Q: The target is tRNA (cytidine(56)-2'-O)-methyltransferase from Haloarcula marismortui: MKDSPQVTVLRLGHRPGRDERMTTHVGLTARALGADKVVLANAARNQADTVIDITDRFGGPFDVASTEEPKRLIRDFEGRVVHLTMYGEPVQEVEADVREANTAEPLLVVVGAEKVPFEVYEHADWNVGVTNQPHSEVASLAVFLDRLFEGRELDREWENPDRVVVPQETGKRVVDPDEE

The starting binder is a nanobody: DVQLVESGGGLVQAGGSLRLSCAASGFTGSIIREYWGRQAPGKGREWVSGINGYRGRPAYASSVKGRFTISRDNAKNTLYLQMNNLKPEDTALYYCAKRYVGLDSSGRIQFGSYWGQGTQVTVSS

Modelled complex:
Amino acid sequence: MKDSPQVTVLRLGHRPGRDERMTTHVGLTARALGADKVVLANAARNQADTVIDITDRFGGPFDVASTEEPKRLIRDFEGRVVHLTMYGEPVQEVEADVREANTAEPLLVVVGAEKVPFEVYEHADWNVGVTNQPHSEVASLAVFLDRLFEGRELDREWENPDRVVVPQETGKRVVDPDEE
Amino acid sequence: DVQLVESGGGLVQAGGSLRLSCAASGFTGSIIREYWGRQAPGKGREWVSGINGYRGRPAYASSVKGRFTISRDNAKNTLYLQMNNLKPEDTALYYCAKRYVGLDSSGRIQFGSYWGQGTQVTVSS
């Protein structure tokens, strides 16, 4: 979010043929819900390109990067690390602490994958559960980001869009902002 | 038996300093988070400062950054909070906490948390 320390989302892993939709949705959710950057696995190049294309069309700023060494990125991150996992502390019990820490330092939000190396749990400053029930990493990310930003991300204004969706009670409306 | 015992609280004038200690004993497992929290009368708990057990990076609430310093002495198994330039709004019960992670016999992730009883800090104006 603007005027605050950076929030980066990292998705662990990417299995070609299995994770394409999930990886794309993590990137799009991170963008739409107030994160500044997403880091994806190098194998997710097509998904990264999709998020870049959406950012170009609907505006930014939003950064997309990739890594082959996500565990090193976590270990070496200069800020606080939150790992979203159903085994973690309930989000409602720790969100205020995470939010307070993020006022002073960047945040790395780690999501995924099917099998999480034990060291990810050890290196996270918080392991946080969005409920302690199994569900999707995209749902966990969405709820966590909305709580982190306390809804401010829902009113975010986008820079340099080619397309703007105009809210409607019925139907749909998409405009070129230069004509409105 | 896991025990966390805070010490070093007391009455101090505004602008003064205190050093809190949290001595730990009986602890086993991988410590992932160590932190200080505080609770002022009639208010909820507030996270003050934390340090990750593996990355070792200290973090601070904005209200105390630049005034408080968290540190750890691994040889003594003791967590410290150096509090400088104290203000009346810093008056609270200060407690330390530790969180661990491990695997149970089935290989499943297990977490646990421990808290001390706290030490009172009172800052007079």

Where do they meet?

A: On a largely acidic surface. With each chain numbered sequentially, the binder's CDR1 reaches target Glu89 and Glu122, CDR2 lies by target Arg80, His123 and Asp125, and CDR3 covers target Tyr87, Phe118 and Tyr121. All structures and binding changes here are computed, with no confirmation by measurement. Each candidate modifies the template, the best binder so far, and is compared with it.

Q: Does tyrosine in place of Leu103 leave binding better or worse?

A: Worse, by prediction. Leu103 in CDR3 rests against target Phe118. The bulkier, more polar tyrosine may fit poorly, but there is no reliable pose to show it.

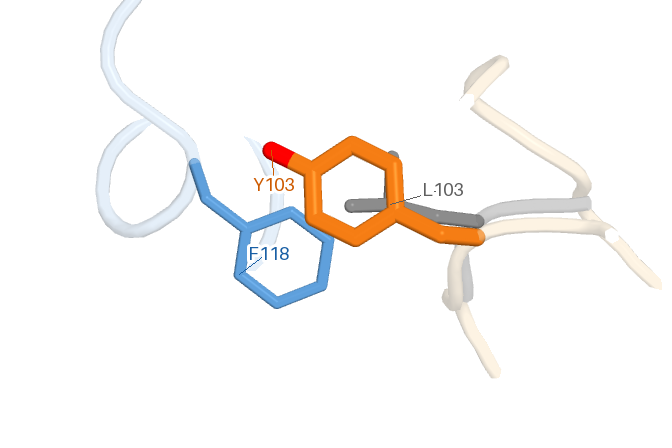
Tyrosine (orange) in place of Leu103 (gray), with target Phe118 (blue). Only one of the repeated predictions is pictured each time, with dashes for its possible hydrogen bonds; the description keeps to bonds found in a majority of the models.

Q: How would you label tyrosine in place of Arg55, phenylalanine in place of Val101 and tryptophan in place of Arg108?

A: Highly detrimental, as modelled. Arg55 in CDR2 forms a salt bridge with target Asp125 and hydrogen bonds to the target backbone at Phe77, Gly79 and His123, a network tyrosine probably cannot reproduce. In CDR3, Val101 touches target Phe118 and Glu122, while Arg108 has no steady partner. The new pose is uncertain, and no single substitution can be blamed.

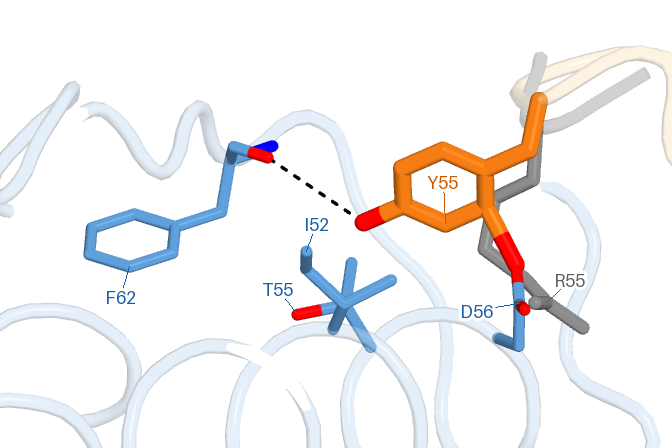
Tyrosine in place of Arg55, the old binder overlaid on the new pose, with target Ile52, Thr55, Asp56 and Phe62.

Q: Is binding better with alanine in place of Tyr54 and arginine in place of Ser113?

A: No, it is predicted to be far worse. Tyr54 in CDR2 hydrogen-bonds to target Glu122 and leans on target His123; Ser113 in CDR3 has no stable contact. Alanine removes both ring and hydroxyl, but without a trustworthy pose the cause stays open.

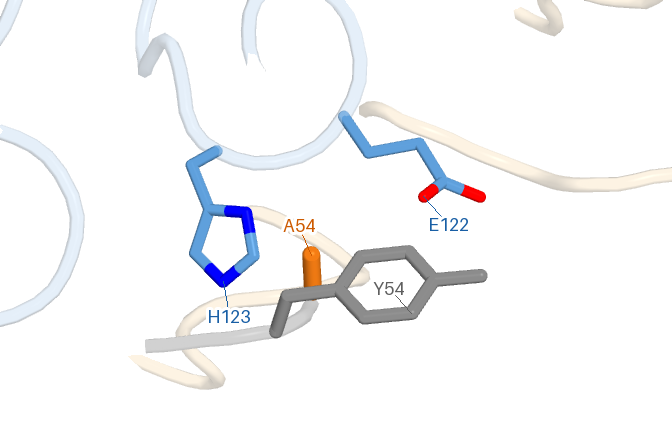
Alanine in place of Tyr54, with target Glu122 and His123.

Q: Does lysine in place of Tyr54 compromise binding?

A: Yes, predicted binding suffers. Lysine still touches target Glu122 and His123 and forms a salt bridge with the glutamate. However, binder Asn52 loses its hydrogen bonds to the target backbone at His123 and Ala124, which may outweigh the new charge pair.

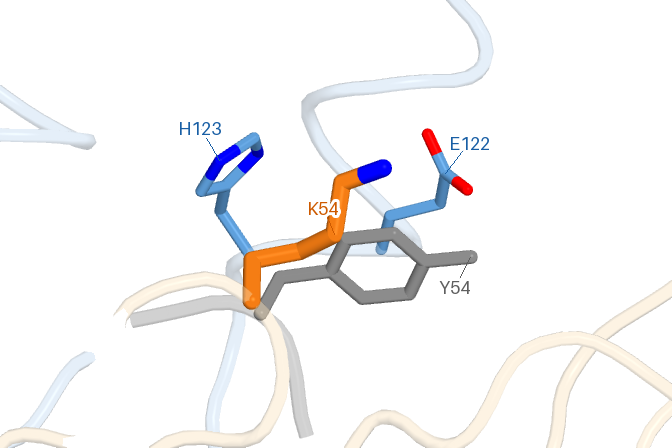
Lysine in place of Tyr54, with target Glu122 and His123.

Q: How does binding change with phenylalanine in place of Ile31, threonine in place of Ile32 and glycine in place of Arg99?

A: It erodes in the model. In CDR1, Ile31 has no steady partner and Ile32 touches target Glu122; Arg99 in CDR3 pairs with target Glu89. Glycine removes that side chain and might loosen the loop, but the pose is unresolved and the effects are inseparable.

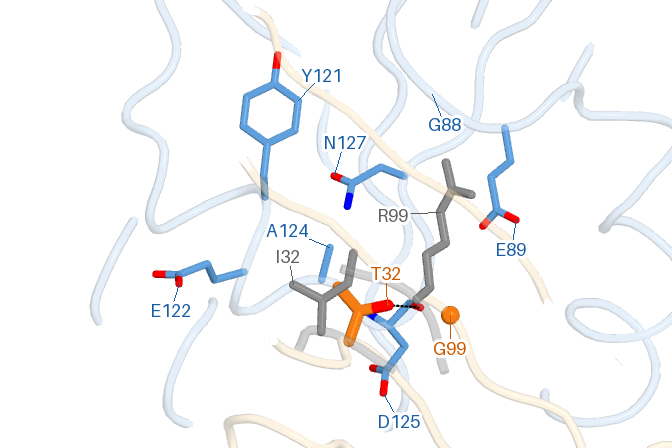
Threonine in place of Ile32 and glycine in place of Arg99, with target residues including Glu89 and Glu122.

Q: I only have budget for improvements. Does tryptophan in place of Pro58 qualify?

A: It doesn't; predicted binding goes down. Pro58 in CDR2 only grazes target Arg80 and Glu105, and tryptophan finds no lasting contact. Framework Trp47 shifts from target Glu100 and Ala101 toward target Arg80, so the cost may be indirect.

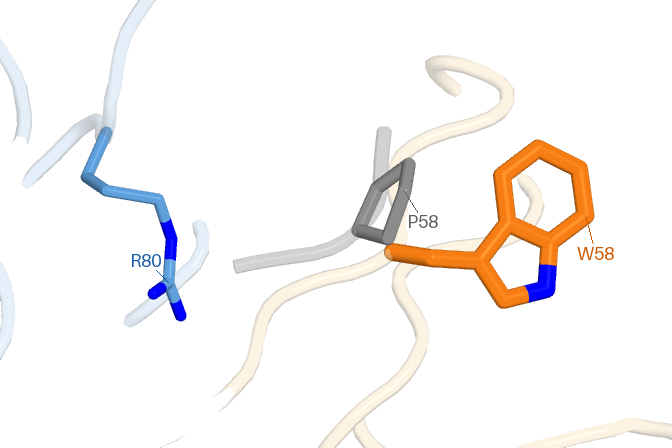
Tryptophan in place of Pro58, with target Arg80.

Q: Better or worse with aspartate in place of Ala59, histidine in place of Arg99 and glutamine in place of Phe111?

A: Far worse, by prediction. Ala59 in CDR2 touches target Arg80, Arg99 pairs with target Glu89, and Phe111 in CDR3 lies against target Tyr87 and Asn127. Making two nonpolar contacts polar could be costly, though no dependable pose supports that inference.

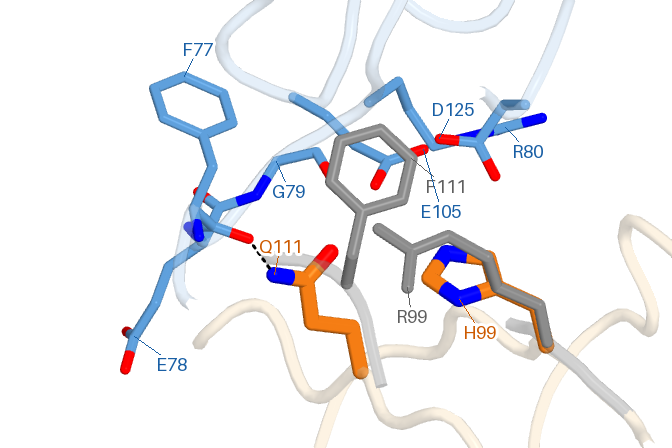
Glutamine in place of Phe111 and histidine in place of Arg99, the old binder overlaid on the new pose, with target residues including Phe77, Arg80 and Asp125.

Q: What label fits threonine in place of Tyr54, aspartate in place of Ala59 and phenylalanine in place of Val101?

A: Strongly detrimental, as computed. The original residues touch target Glu122, His123, Arg80 and Phe118, and their replacements cannot be placed reliably. Asp59 and Phe101 each recur from poor candidates, but neither appears alone.

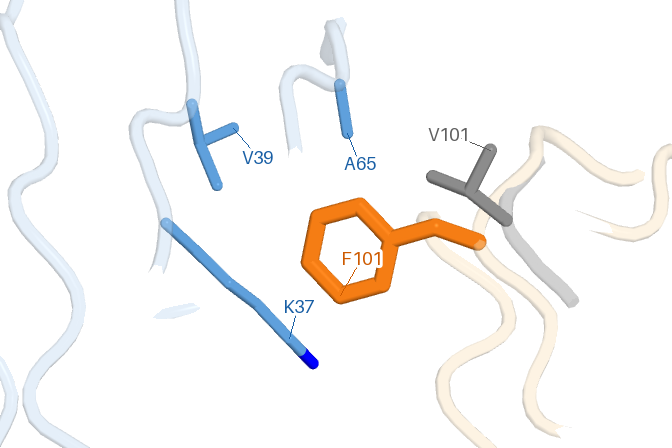
Phenylalanine in place of Val101, the old binder overlaid on the new pose, with target Lys37, Val39 and Ala65.

Q: Does the nanobody bind better with lysine in place of Arg57?

A: No, about the same in the model. Arg57 in CDR2 hydrogen-bonds to the target's Phe77 backbone and, through its own backbone, to target Arg80. Lysine instead forms a salt bridge with target Glu105, apparently an even trade.

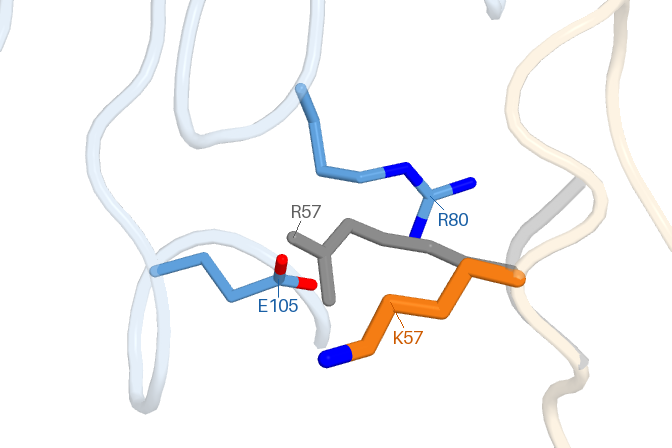
Lysine in place of Arg57, the old binder overlaid on the new pose, with target Arg80 and Glu105.

Q: Tell me if asparagine in place of Arg99 compromises binding.

A: No, predicted binding is intact. A hydrogen bond to target Glu89 replaces the salt bridge, suggesting that this position needs no charge. The starting binder remains the template.

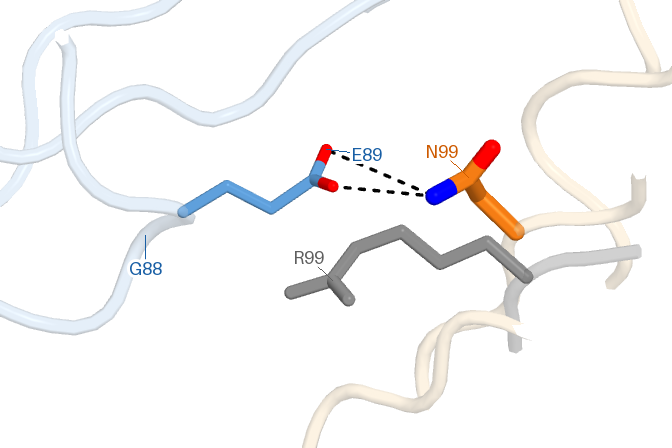
Asparagine in place of Arg99, with target Gly88 and Glu89.

Q: What happens with valine in place of Arg99, leucine in place of Phe111 and arginine in place of Ser113?

A: They boost predicted binding, and this candidate becomes the template. Val99 still touches target Glu89, and Leu111 meets target Gly88 and Asn127. Where serine had no partner, Arg113 forms salt bridges with target Glu89 and Glu93. The positive charge may be better placed there, though the gain belongs to the trio.

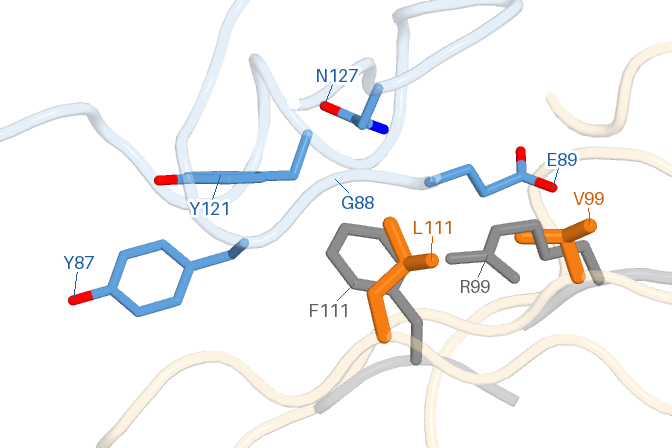
Leucine in place of Phe111 and valine in place of Arg99, with target residues including Gly88, Glu89 and Asn127.

Q: Does leucine in place of Ile32 earn a share of my budget?

A: It doesn't; computed binding is flat. These similarly sized nonpolar side chains both rest against target Glu122.

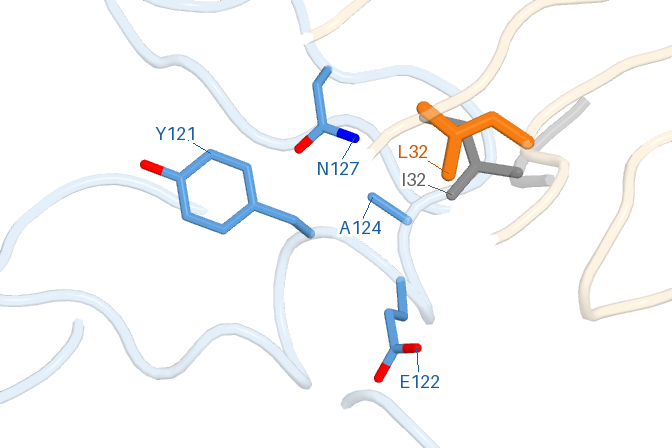
Leucine in place of Ile32, with target Tyr121, Glu122, Ala124 and Asn127.

Q: Do alanine in place of Tyr54 and serine in place of Arg57 leave binding better or worse?

A: Better, by prediction, and both join the template. Tyr54 had been contacting target Arg75 and His123; alanine fits against target Glu122 and His123. Arg57 paired with target Glu105 but sat near the positive target Arg80, to which serine now hydrogen-bonds. Relieving that repulsion may help. Ala54 and Arg113 fared badly together on the starting binder, so context seems to matter.

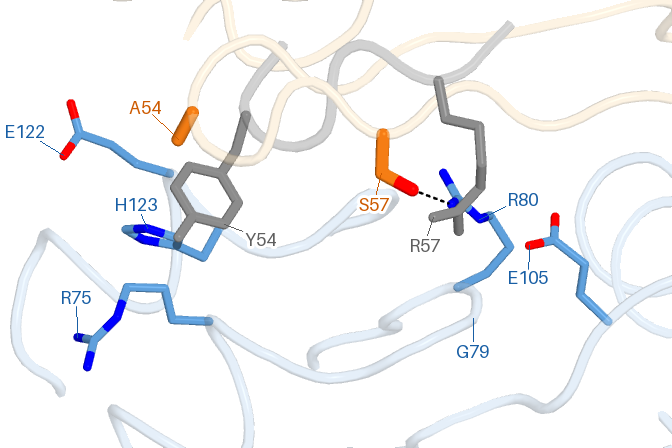
Alanine in place of Tyr54 and serine in place of Arg57, with target residues including Arg80, Glu122 and His123.

Q: On this template, is tyrosine in place of Leu103 beneficial, detrimental or neutral?

A: Neutral, as modelled, so leucine stays. Either residue lies against target Phe118. The contacts don't explain why tyrosine is tolerated now.

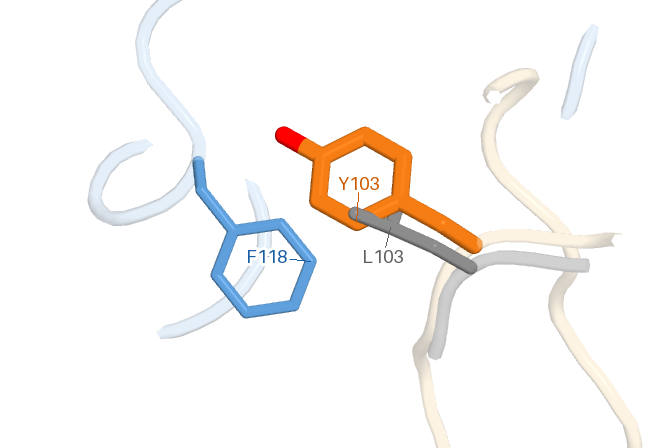
Tyrosine in place of Leu103, with target Phe118.

Q: Is binding better with tyrosine in place of both Arg55 and Val101?

A: No, the prediction is far worse, with no settled pose. Arg55's salt bridge to target Asp125 is forfeited, and a ring might crowd target Phe118 where valine fits. Either could be responsible.

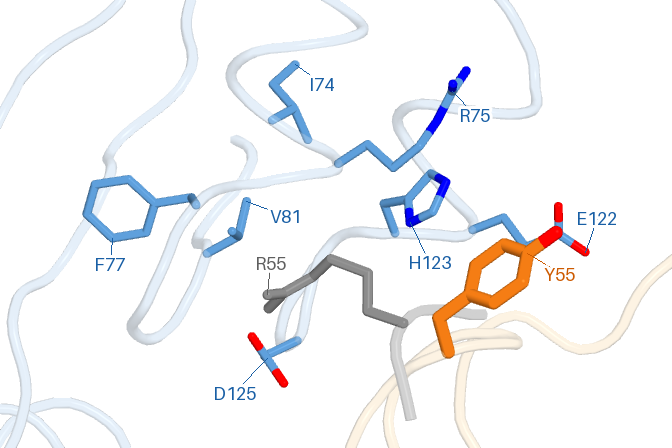
Tyrosine in place of Arg55, with target residues including Phe77, His123 and Asp125.

Q: Do lysine in place of Arg33, arginine in place of Ser57 and threonine in place of Pro58 compromise binding?

A: Yes, severely, in the model. Arg33 in CDR1 links the target's Glu89, Asp125 backbone and Trp126, which lysine may be unable to span. Arg57 could restore repulsion with target Arg80, and losing the barely engaged proline could relax CDR2. The pose is too uncertain to decide among these.

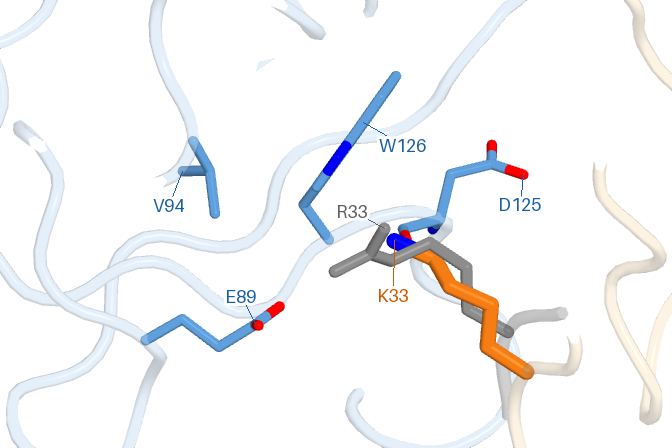
Lysine in place of Arg33, with target Glu89, Val94, Asp125 and Trp126.

Q: How does valine in place of Gly53 change binding?

A: It boosts predicted binding and is carried forward. Neither residue at this CDR2 position steadily touches the target, and binder Ser30 and Val99 each lose a contact, so contacts don't explain the gain. Valine may stiffen the loop.

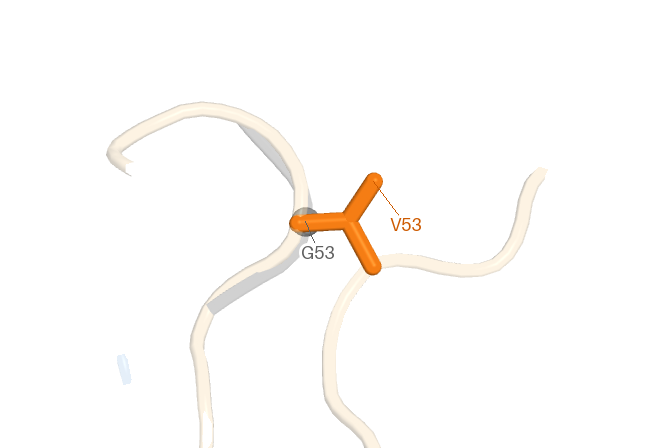
Valine in place of Gly53, with no target residue close enough to draw.

Q: Which candidate is best overall?

A: That one, predicted to bind far better than the start, carrying Val53, Ala54, Ser57, Val99, Leu111 and Arg113: DVQLVESGGGLVQAGGSLRLSCAASGFTGSIIREYWGRQAPGKGREWVSGINVARGSPAYASSVKGRFTISRDNAKNTLYLQMNNLKPEDTALYYCAKVYVGLDSSGRIQLGRYWGQGTQVTVSS

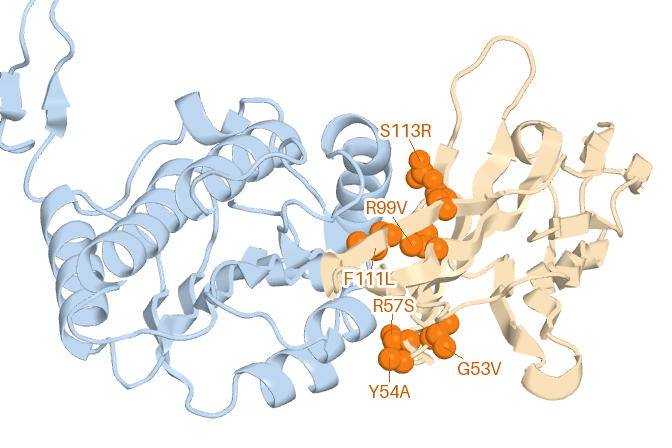
The whole final complex, target pale blue and binder pale orange, with side chains that differ from the start as orange spheres.

Q: What does this target want from a binder?

A: The predictions favor arginines facing its acidic residues: binder Arg33 at target Glu89, Arg55 at target Asp125, and Arg113 at target Glu89 and Glu93. They favor aliphatic side chains at binder positions 101, 103, 109 and 111 over the target's Tyr87, Phe118 and Tyr121. In CDR2, they prefer valine at 53 and, in this context, small residues at 54 and 57, with serine bonding to target Arg80. Framework Trp47 and Ser62 hold the target helix around Glu100, though no candidate varies them.

They disfavor lysine at binder position 54 and tryptophan at 58. Aromatics at 55 and 101, aspartate at 59 and lysine at 33 also look risky, though that evidence comes only from combined substitutions.